The binder covers a surface formed mainly by a strand near the target's C-terminus, together with a neighbouring helix and loops. The target is a protein of the single-strand binding family from Pucciniales, possibly just one domain of it, and the binder is a helical minibinder of 74 residues.

Target sequence: MSAPLSRGLSHTVRSSIQRNPIQTISTRNYARLTLIGNLVQDARVIERGGDKEPMVALKVATADPLGREAREAGKEPTSSFHDVLSFNAGLNKYLAEFKKGSLVHVQADVRMQPQEQNDPSNYQPAVVRLTLREINKLRNPKTE

Starting binder: SEEEMRAIALFIRLMRGLAAAYYAGATPEEFRAVYEGIRASLKENVTDPDLLETHLKSLNAQFDEKLDDIRRRQ

The structures and outcomes here are all computed, with no affinity measurements behind them. Each round alters the baseline, meaning the best design so far, and is compared with it. Every change is made in the binder.

Q: Does Lys66Asn help or hurt predicted binding?

A: It hurts. Lys66, in the binder's third helix, forms a salt bridge with the target's Glu134. Asparagine is shorter and uncharged, and makes no lasting contact with the target, so the lost charge pair is the likely cost. Lys66 stays.

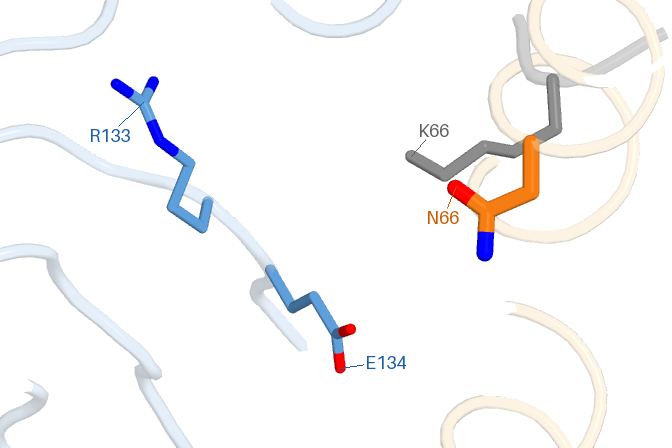
Lys66Asn beside target Arg133 and Glu134, with the old side chain in gray, the new one in orange and target residues in blue. Only one of the repeated predictions is pictured each time, with dashes for its possible hydrogen bonds; only those that persist from model to model count as bonds in the text.

Q: Is the Glu4Asn variant predicted to bind worse than the baseline?

A: Yes, worse. Glu4, early in the first helix, pairs with the target's Arg139. Neutral Asn4 loses that salt bridge and finds no other partner, which suggests that an acid suits this spot. Glu4 is kept.

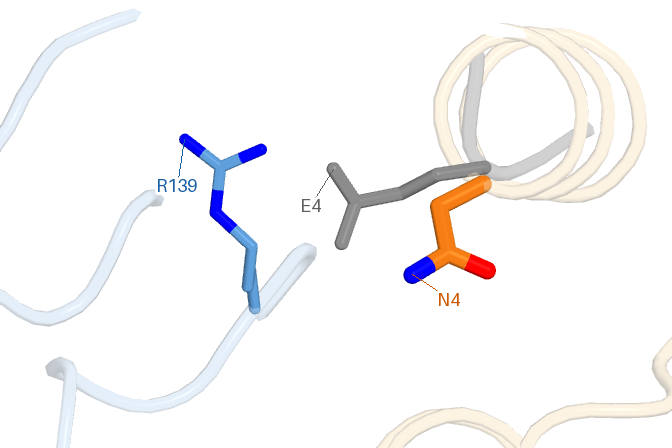
Glu4Asn beside target Arg139.

Q: Would Leu51Asn be a step backward in the predictions?

A: Yes, a large one. Leu51, in the third helix, rests against the target's Arg139, whose side chain offers a hydrocarbon stem as well as a charged tip. With asparagine, the binder cannot be placed reliably on the target. A small polar group is probably a poor substitute for leucine's nonpolar surface, and Leu51 remains.

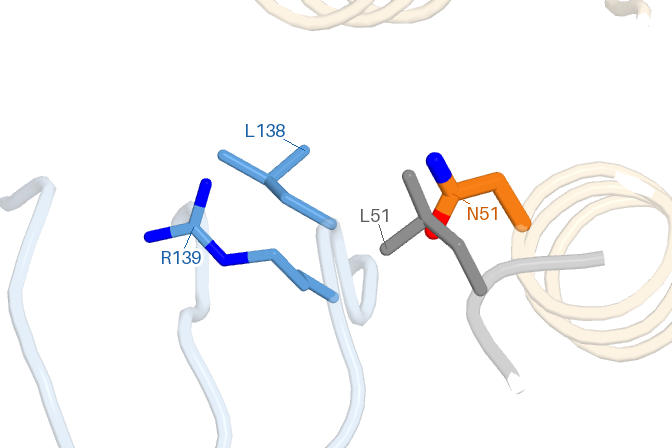
Leu51Asn near target Leu138 and Arg139.

Q: Could Phe11Ile boost predicted affinity?

A: No, it likely reduces it sharply. Phe11, in the first helix, lies against the target's Asn136 and Leu138, and the isoleucine variant has no convincing bound arrangement. Both side chains are hydrophobic, so the size or flat shape of the ring may be what matters. The change is dropped.

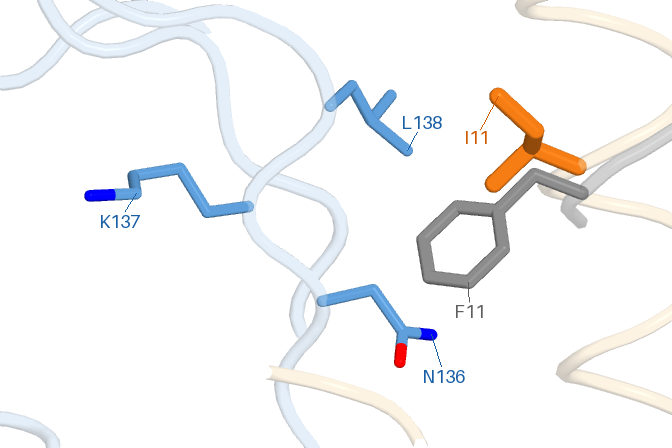
Phe11Ile near target Asn136, Lys137 and Leu138.

Q: Do Tyr23Asn and Thr54Val together help or hurt modelled binding?

A: They help. In the first helix, Tyr23 gives up a hydrogen bond to the target's Glu134, and Asn23 only grazes the target's Gln23. In the third helix, Thr54 leans on the target's Lys137 and hydrogen-bonds to its Asn140, whereas Val54 nestles against both. Valine swaps threonine's hydroxyl for a methyl, which may suit the stem of the lysine, but neither change can be credited alone. Both enter the baseline.

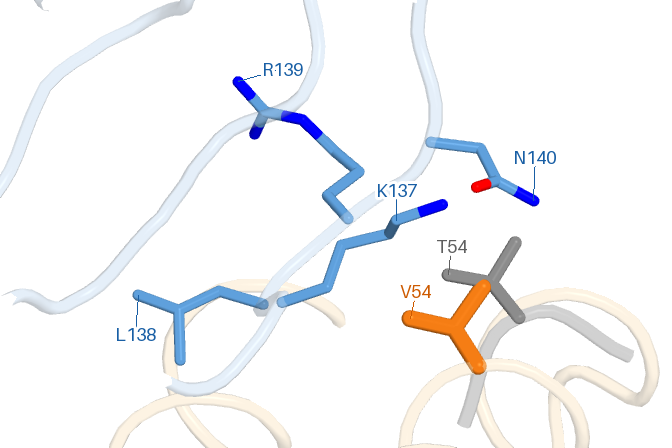
Thr54Val beside target Lys137, Leu138, Arg139 and Asn140.

Q: Is a variant with Ile8Leu and Gly25Met expected to bind worse than the baseline?

A: Yes, far worse. Ile8, in the first helix, touches the target's Leu138, while Gly25 sits in a loop with no regular target contact. The variant yields no dependable model of the complex. Leucine's different branching could spoil the fit, or the loop could need glycine's flexibility. Neither change is kept.

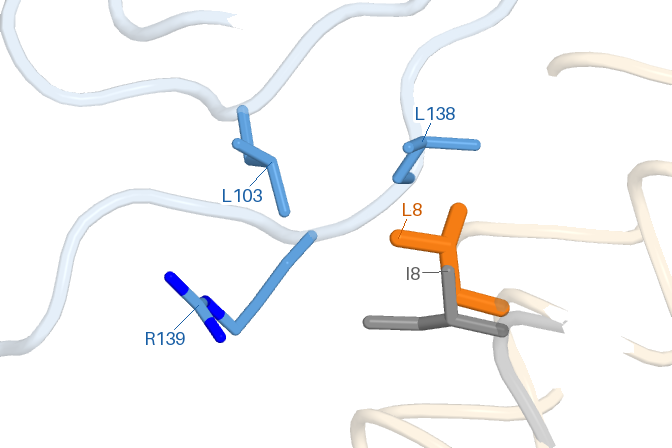
Ile8Leu near target Leu103, Leu138 and Arg139, with the variant laid onto the earlier design's pose.

Q: Would Gln62Asn set predicted binding back?

A: No, it is a step forward. Gln62, in the third helix, hydrogen-bonds to the backbone of the target's Ile135. Asn62 keeps that bond and adds one to the target's Asn136 as the binder shifts position. The same amide on a shorter arm seems to fit this strand better. Asn62 joins the baseline.

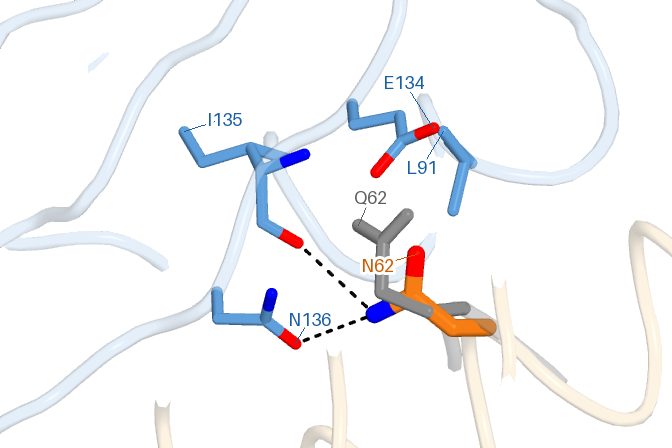
Gln62Asn near target Leu91, Glu134, Ile135 and Asn136.

Q: Could Ala24Val strengthen modelled binding?

A: No, it likely weakens it. Ala24, at the end of the first helix, just brushes the target's Ile17, and Val24 holds no contact. The binder's Lys66 regains its salt bridge with the target's Glu134, so the contacts do not readily explain the decline. Valine's poorer fit to helices may play a part. Ala24 stays.

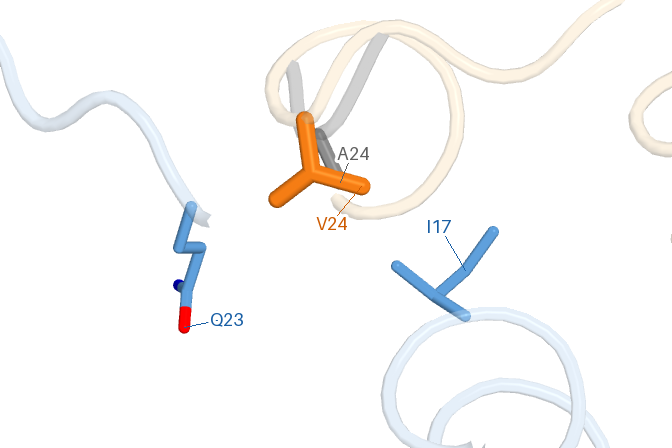
Ala24Val near target Ile17 and Gln23, with the old binder laid onto the new pose.

Q: Do Ile8Leu and Val54Thr together help or hurt predicted binding?

A: They hurt badly. The baseline has Ile8 against the target's Leu138 and Val54 against its Lys137 and Asn140, but the variant has no trustworthy placement. Threonine at 54 was compatible with the starting complex, and Ile8Leu has now appeared in two failing pairs. That casts suspicion on the leucine without isolating it. Both changes are discarded.

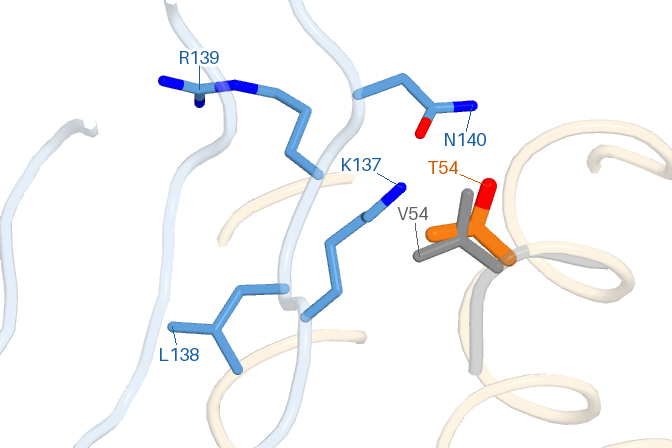
Val54Thr near target Lys137 through Asn140, with the variant laid onto the earlier design's pose.

Q: Is the Leu51Asp variant worse in the predictions than the baseline?

A: Yes, worse. Where Leu51 lies along the target's Arg139, Asp51 hardly reaches it and forms no salt bridge, although the binder's Val54 picks up a contact with the target's Leu138. An opposite charge apparently cannot make up for leucine's nonpolar surface. Leu51 is retained.

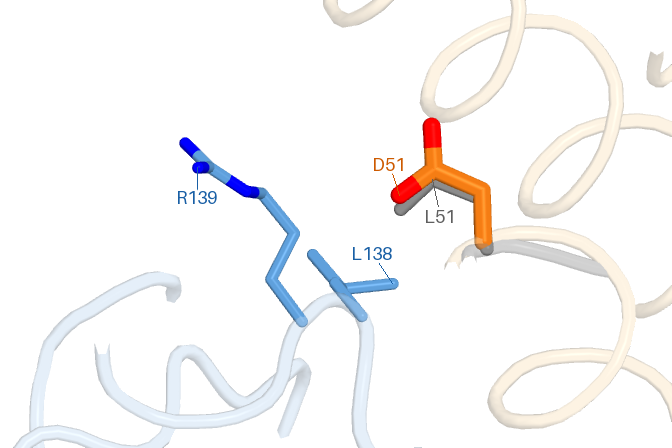
Leu51Asp near target Leu138 and Arg139.

Q: Would Ser58Asn be a step backward for modelled binding?

A: No, a step forward. Ser58, in the third helix, hydrogen-bonds to the target's Tyr94 and Asn136. Asn58 keeps those bonds, presses against both residues and also bonds to the backbone of the target's Lys137. The larger amide, both donor and acceptor, plausibly fills the space between the target's helix and strand better.

The binder also shifts: its Lys66 recovers the salt bridge with the target's Glu134, while its Phe11 and Asn62 lose their contacts with the target's Asn136. Asn58 is carried forward.

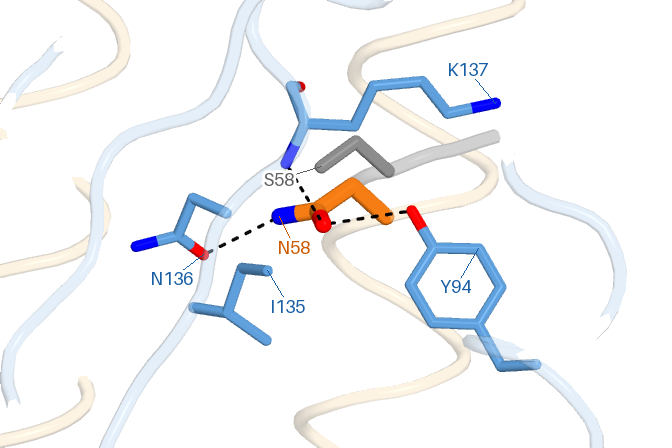
Ser58Asn among target Tyr94, Ile135, Asn136 and Lys137.

Q: Could Ala24Arg with Val54Pro raise predicted affinity?

A: No, the pair likely lowers it greatly. Ala24 has no persistent target contact, while Val54 now sits against the target's Lys137, Arg139 and Asn140. No credible complex emerges for the variant. Proline lacks the backbone NH that a helix relies on and could distort the third helix, though the arginine may share the blame. The baseline stands.

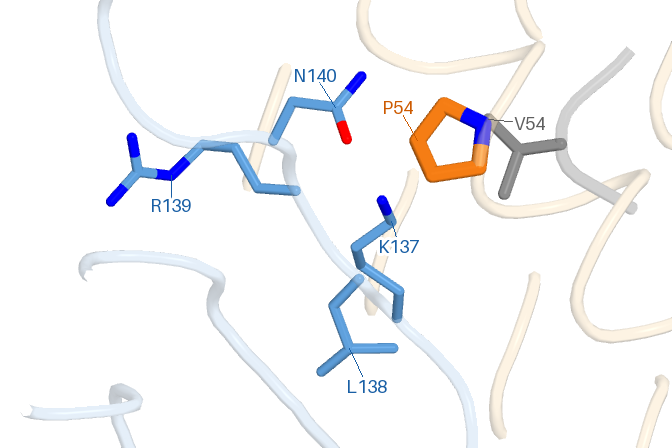
Val54Pro near target Lys137, Leu138, Arg139 and Asn140.

Q: Does Leu51Lys help or hurt computed binding?

A: It hurts severely. Leu51's contact with the target's Arg139 gives way to a binder with no well-defined position. Lysine may be repelled by the arginine, but neutral asparagine and acidic aspartate also fare poorly here, so the common cause is probably the loss of a hydrophobic side chain. Leucine stays.

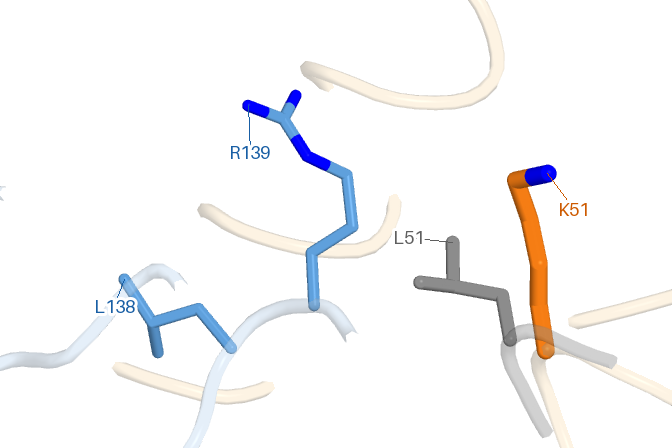
Leu51Lys near target Leu138 and Arg139, with the variant laid onto the earlier design's pose.

Q: Is the Gly37Ala variant expected to bind worse than the baseline?

A: No, they are comparable. Position 37 is in the second helix and has no sustained target contact with either residue. Alanine generally favors helices, but that brings no evident gain here, so Gly37 is kept.

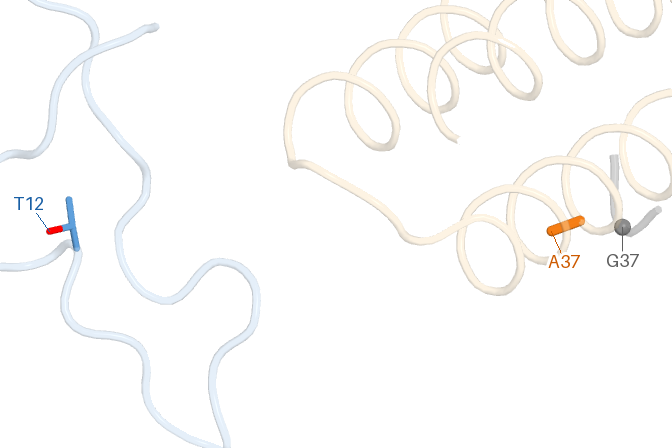
Gly37Ala shown with target Thr12.

Q: Would Phe11Lys be a step backward for predicted binding?

A: Yes, a big one. Phe11 rests on the target's Leu138, and with lysine the binder's placement becomes uncertain. A flexible, charged side chain is a poor partner for leucine. Since isoleucine also fails, the position seems to need the ring's bulk or shape as well as its hydrophobicity. Phe11 remains.

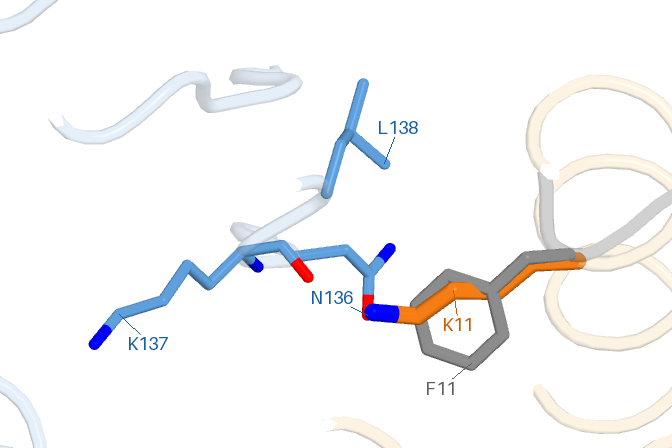
Phe11Lys near target Asn136, Lys137 and Leu138, with the variant laid onto the earlier design's pose.

Q: Could Arg13Glu boost modelled affinity?

A: No, it likely stays level. Neither arginine nor glutamate at this first-helix position keeps in touch with the target, which is probably why reversing the charge matters so little. The baseline keeps Arg13.

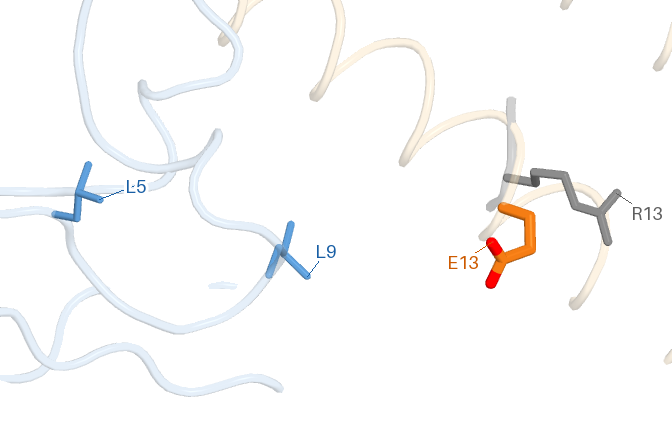
Arg13Glu shown with target Leu5 and Leu9.

Q: Does Val54Ala help or hurt predicted binding?

A: It hurts a great deal. Val54 fits against the target's Lys137, Arg139 and Asn140, and the alanine variant cannot be positioned with any assurance. A lone methyl presumably leaves that space underfilled. This single change shows that the current design depends on its valine, which stays.

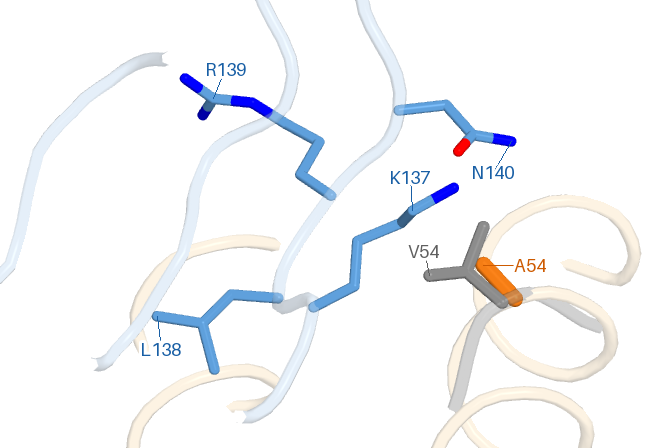
Val54Ala near target Lys137 through Asn140, with the variant laid onto the earlier design's pose.

Q: Is the Ala24Trp variant predicted to bind worse than the baseline?

A: Yes, far worse. Unlike Ala24, which has no stable contact, Trp24 lies against Ser16 and Ile17 near the target's N-terminus. Meanwhile the binder's Lys57 loses its contact with the target's Tyr94. The bulky ring may disturb the main interface, though the contacts alone hardly explain so large a drop. Ala24 is retained.

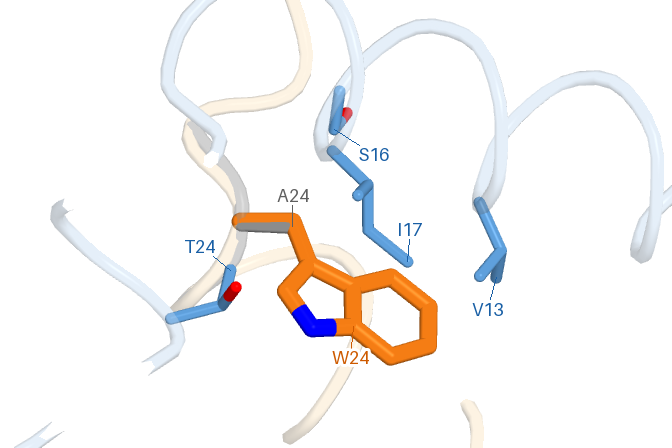
Ala24Trp near target Val13, Ser16, Ile17 and Thr24, with the old binder laid onto the new pose.

Q: Would Ile8Pro with Ile38Thr be a step backward in the predictions?

A: Yes, a large one. Ile8 touches the target's Leu138, while Ile38, in the second helix, has no regular target contact. The variant gives no reliable bound structure. Proline could kink the first helix and threonine could weaken the binder's own fold, but their effects cannot be separated. Neither is adopted.

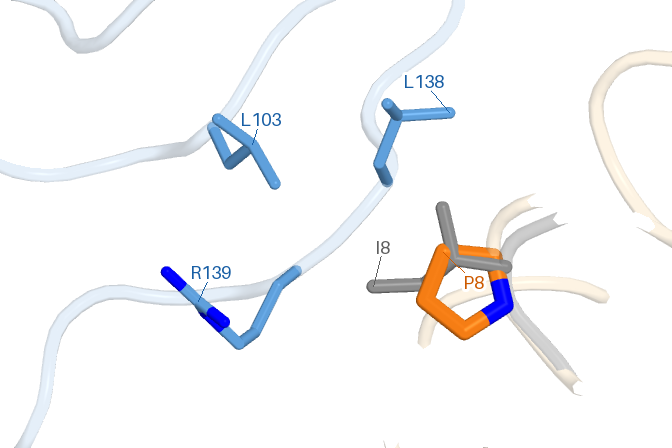
Ile8Pro near target Leu103, Leu138 and Arg139, with the variant laid onto the earlier design's pose.

The best design overall carries Tyr23Asn, Thr54Val, Ser58Asn and Gln62Asn. It is predicted to bind far better than the starting binder, and its interface is modelled with confidence.

Final binder: SEEEMRAIALFIRLMRGLAAAYNAGATPEEFRAVYEGIRASLKENVTDPDLLEVHLKNLNANFDEKLDDIRRRQ

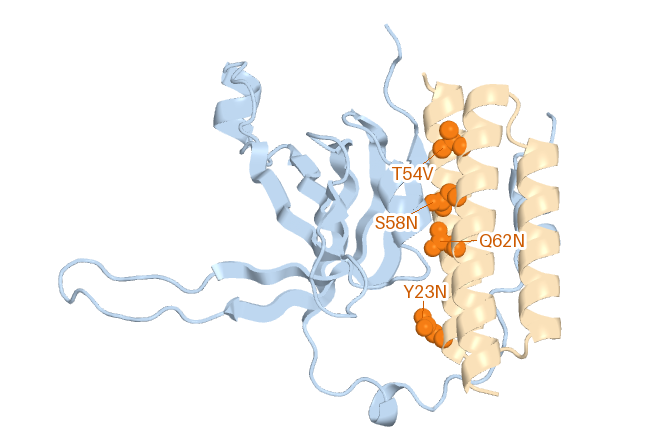
The final complex, with the target in pale blue, the binder in pale orange and side chains that differ from the start as orange spheres.

Q: What does this target want from a binder?

A: The predictions favor nonpolar cover over the target's strand from Asn136 to Arg139. That means the binder's Phe11 ring against Leu138, Leu51 along Arg139, and Val54 against Lys137, Arg139 and Asn140. Ile8 also meets Leu138 and seems worth keeping, although it is only ever changed in pairs.

They also favor short amides at binder positions 58 and 62, which hydrogen-bond to the strand's backbone, with Asn58 reaching the target's Tyr94 and Asn136 too. Complementary charges flank this core: binder Glu4 with target Arg139, and binder Lys66 with target Glu134. The binder's Ile12, Met15, His55, Lys57, Ala61 and Glu65 complete the interface but are untested.

The predictions argue against polar or charged residues at binder position 51, giving up the ring at 11, shrinking 54, enlarging 24 or removing either flanking charge. Proline in the contacting helices also looks risky, though it appears only alongside other changes. The changes tried at 13 and 37, which lack steady contact with the target, make little predicted difference.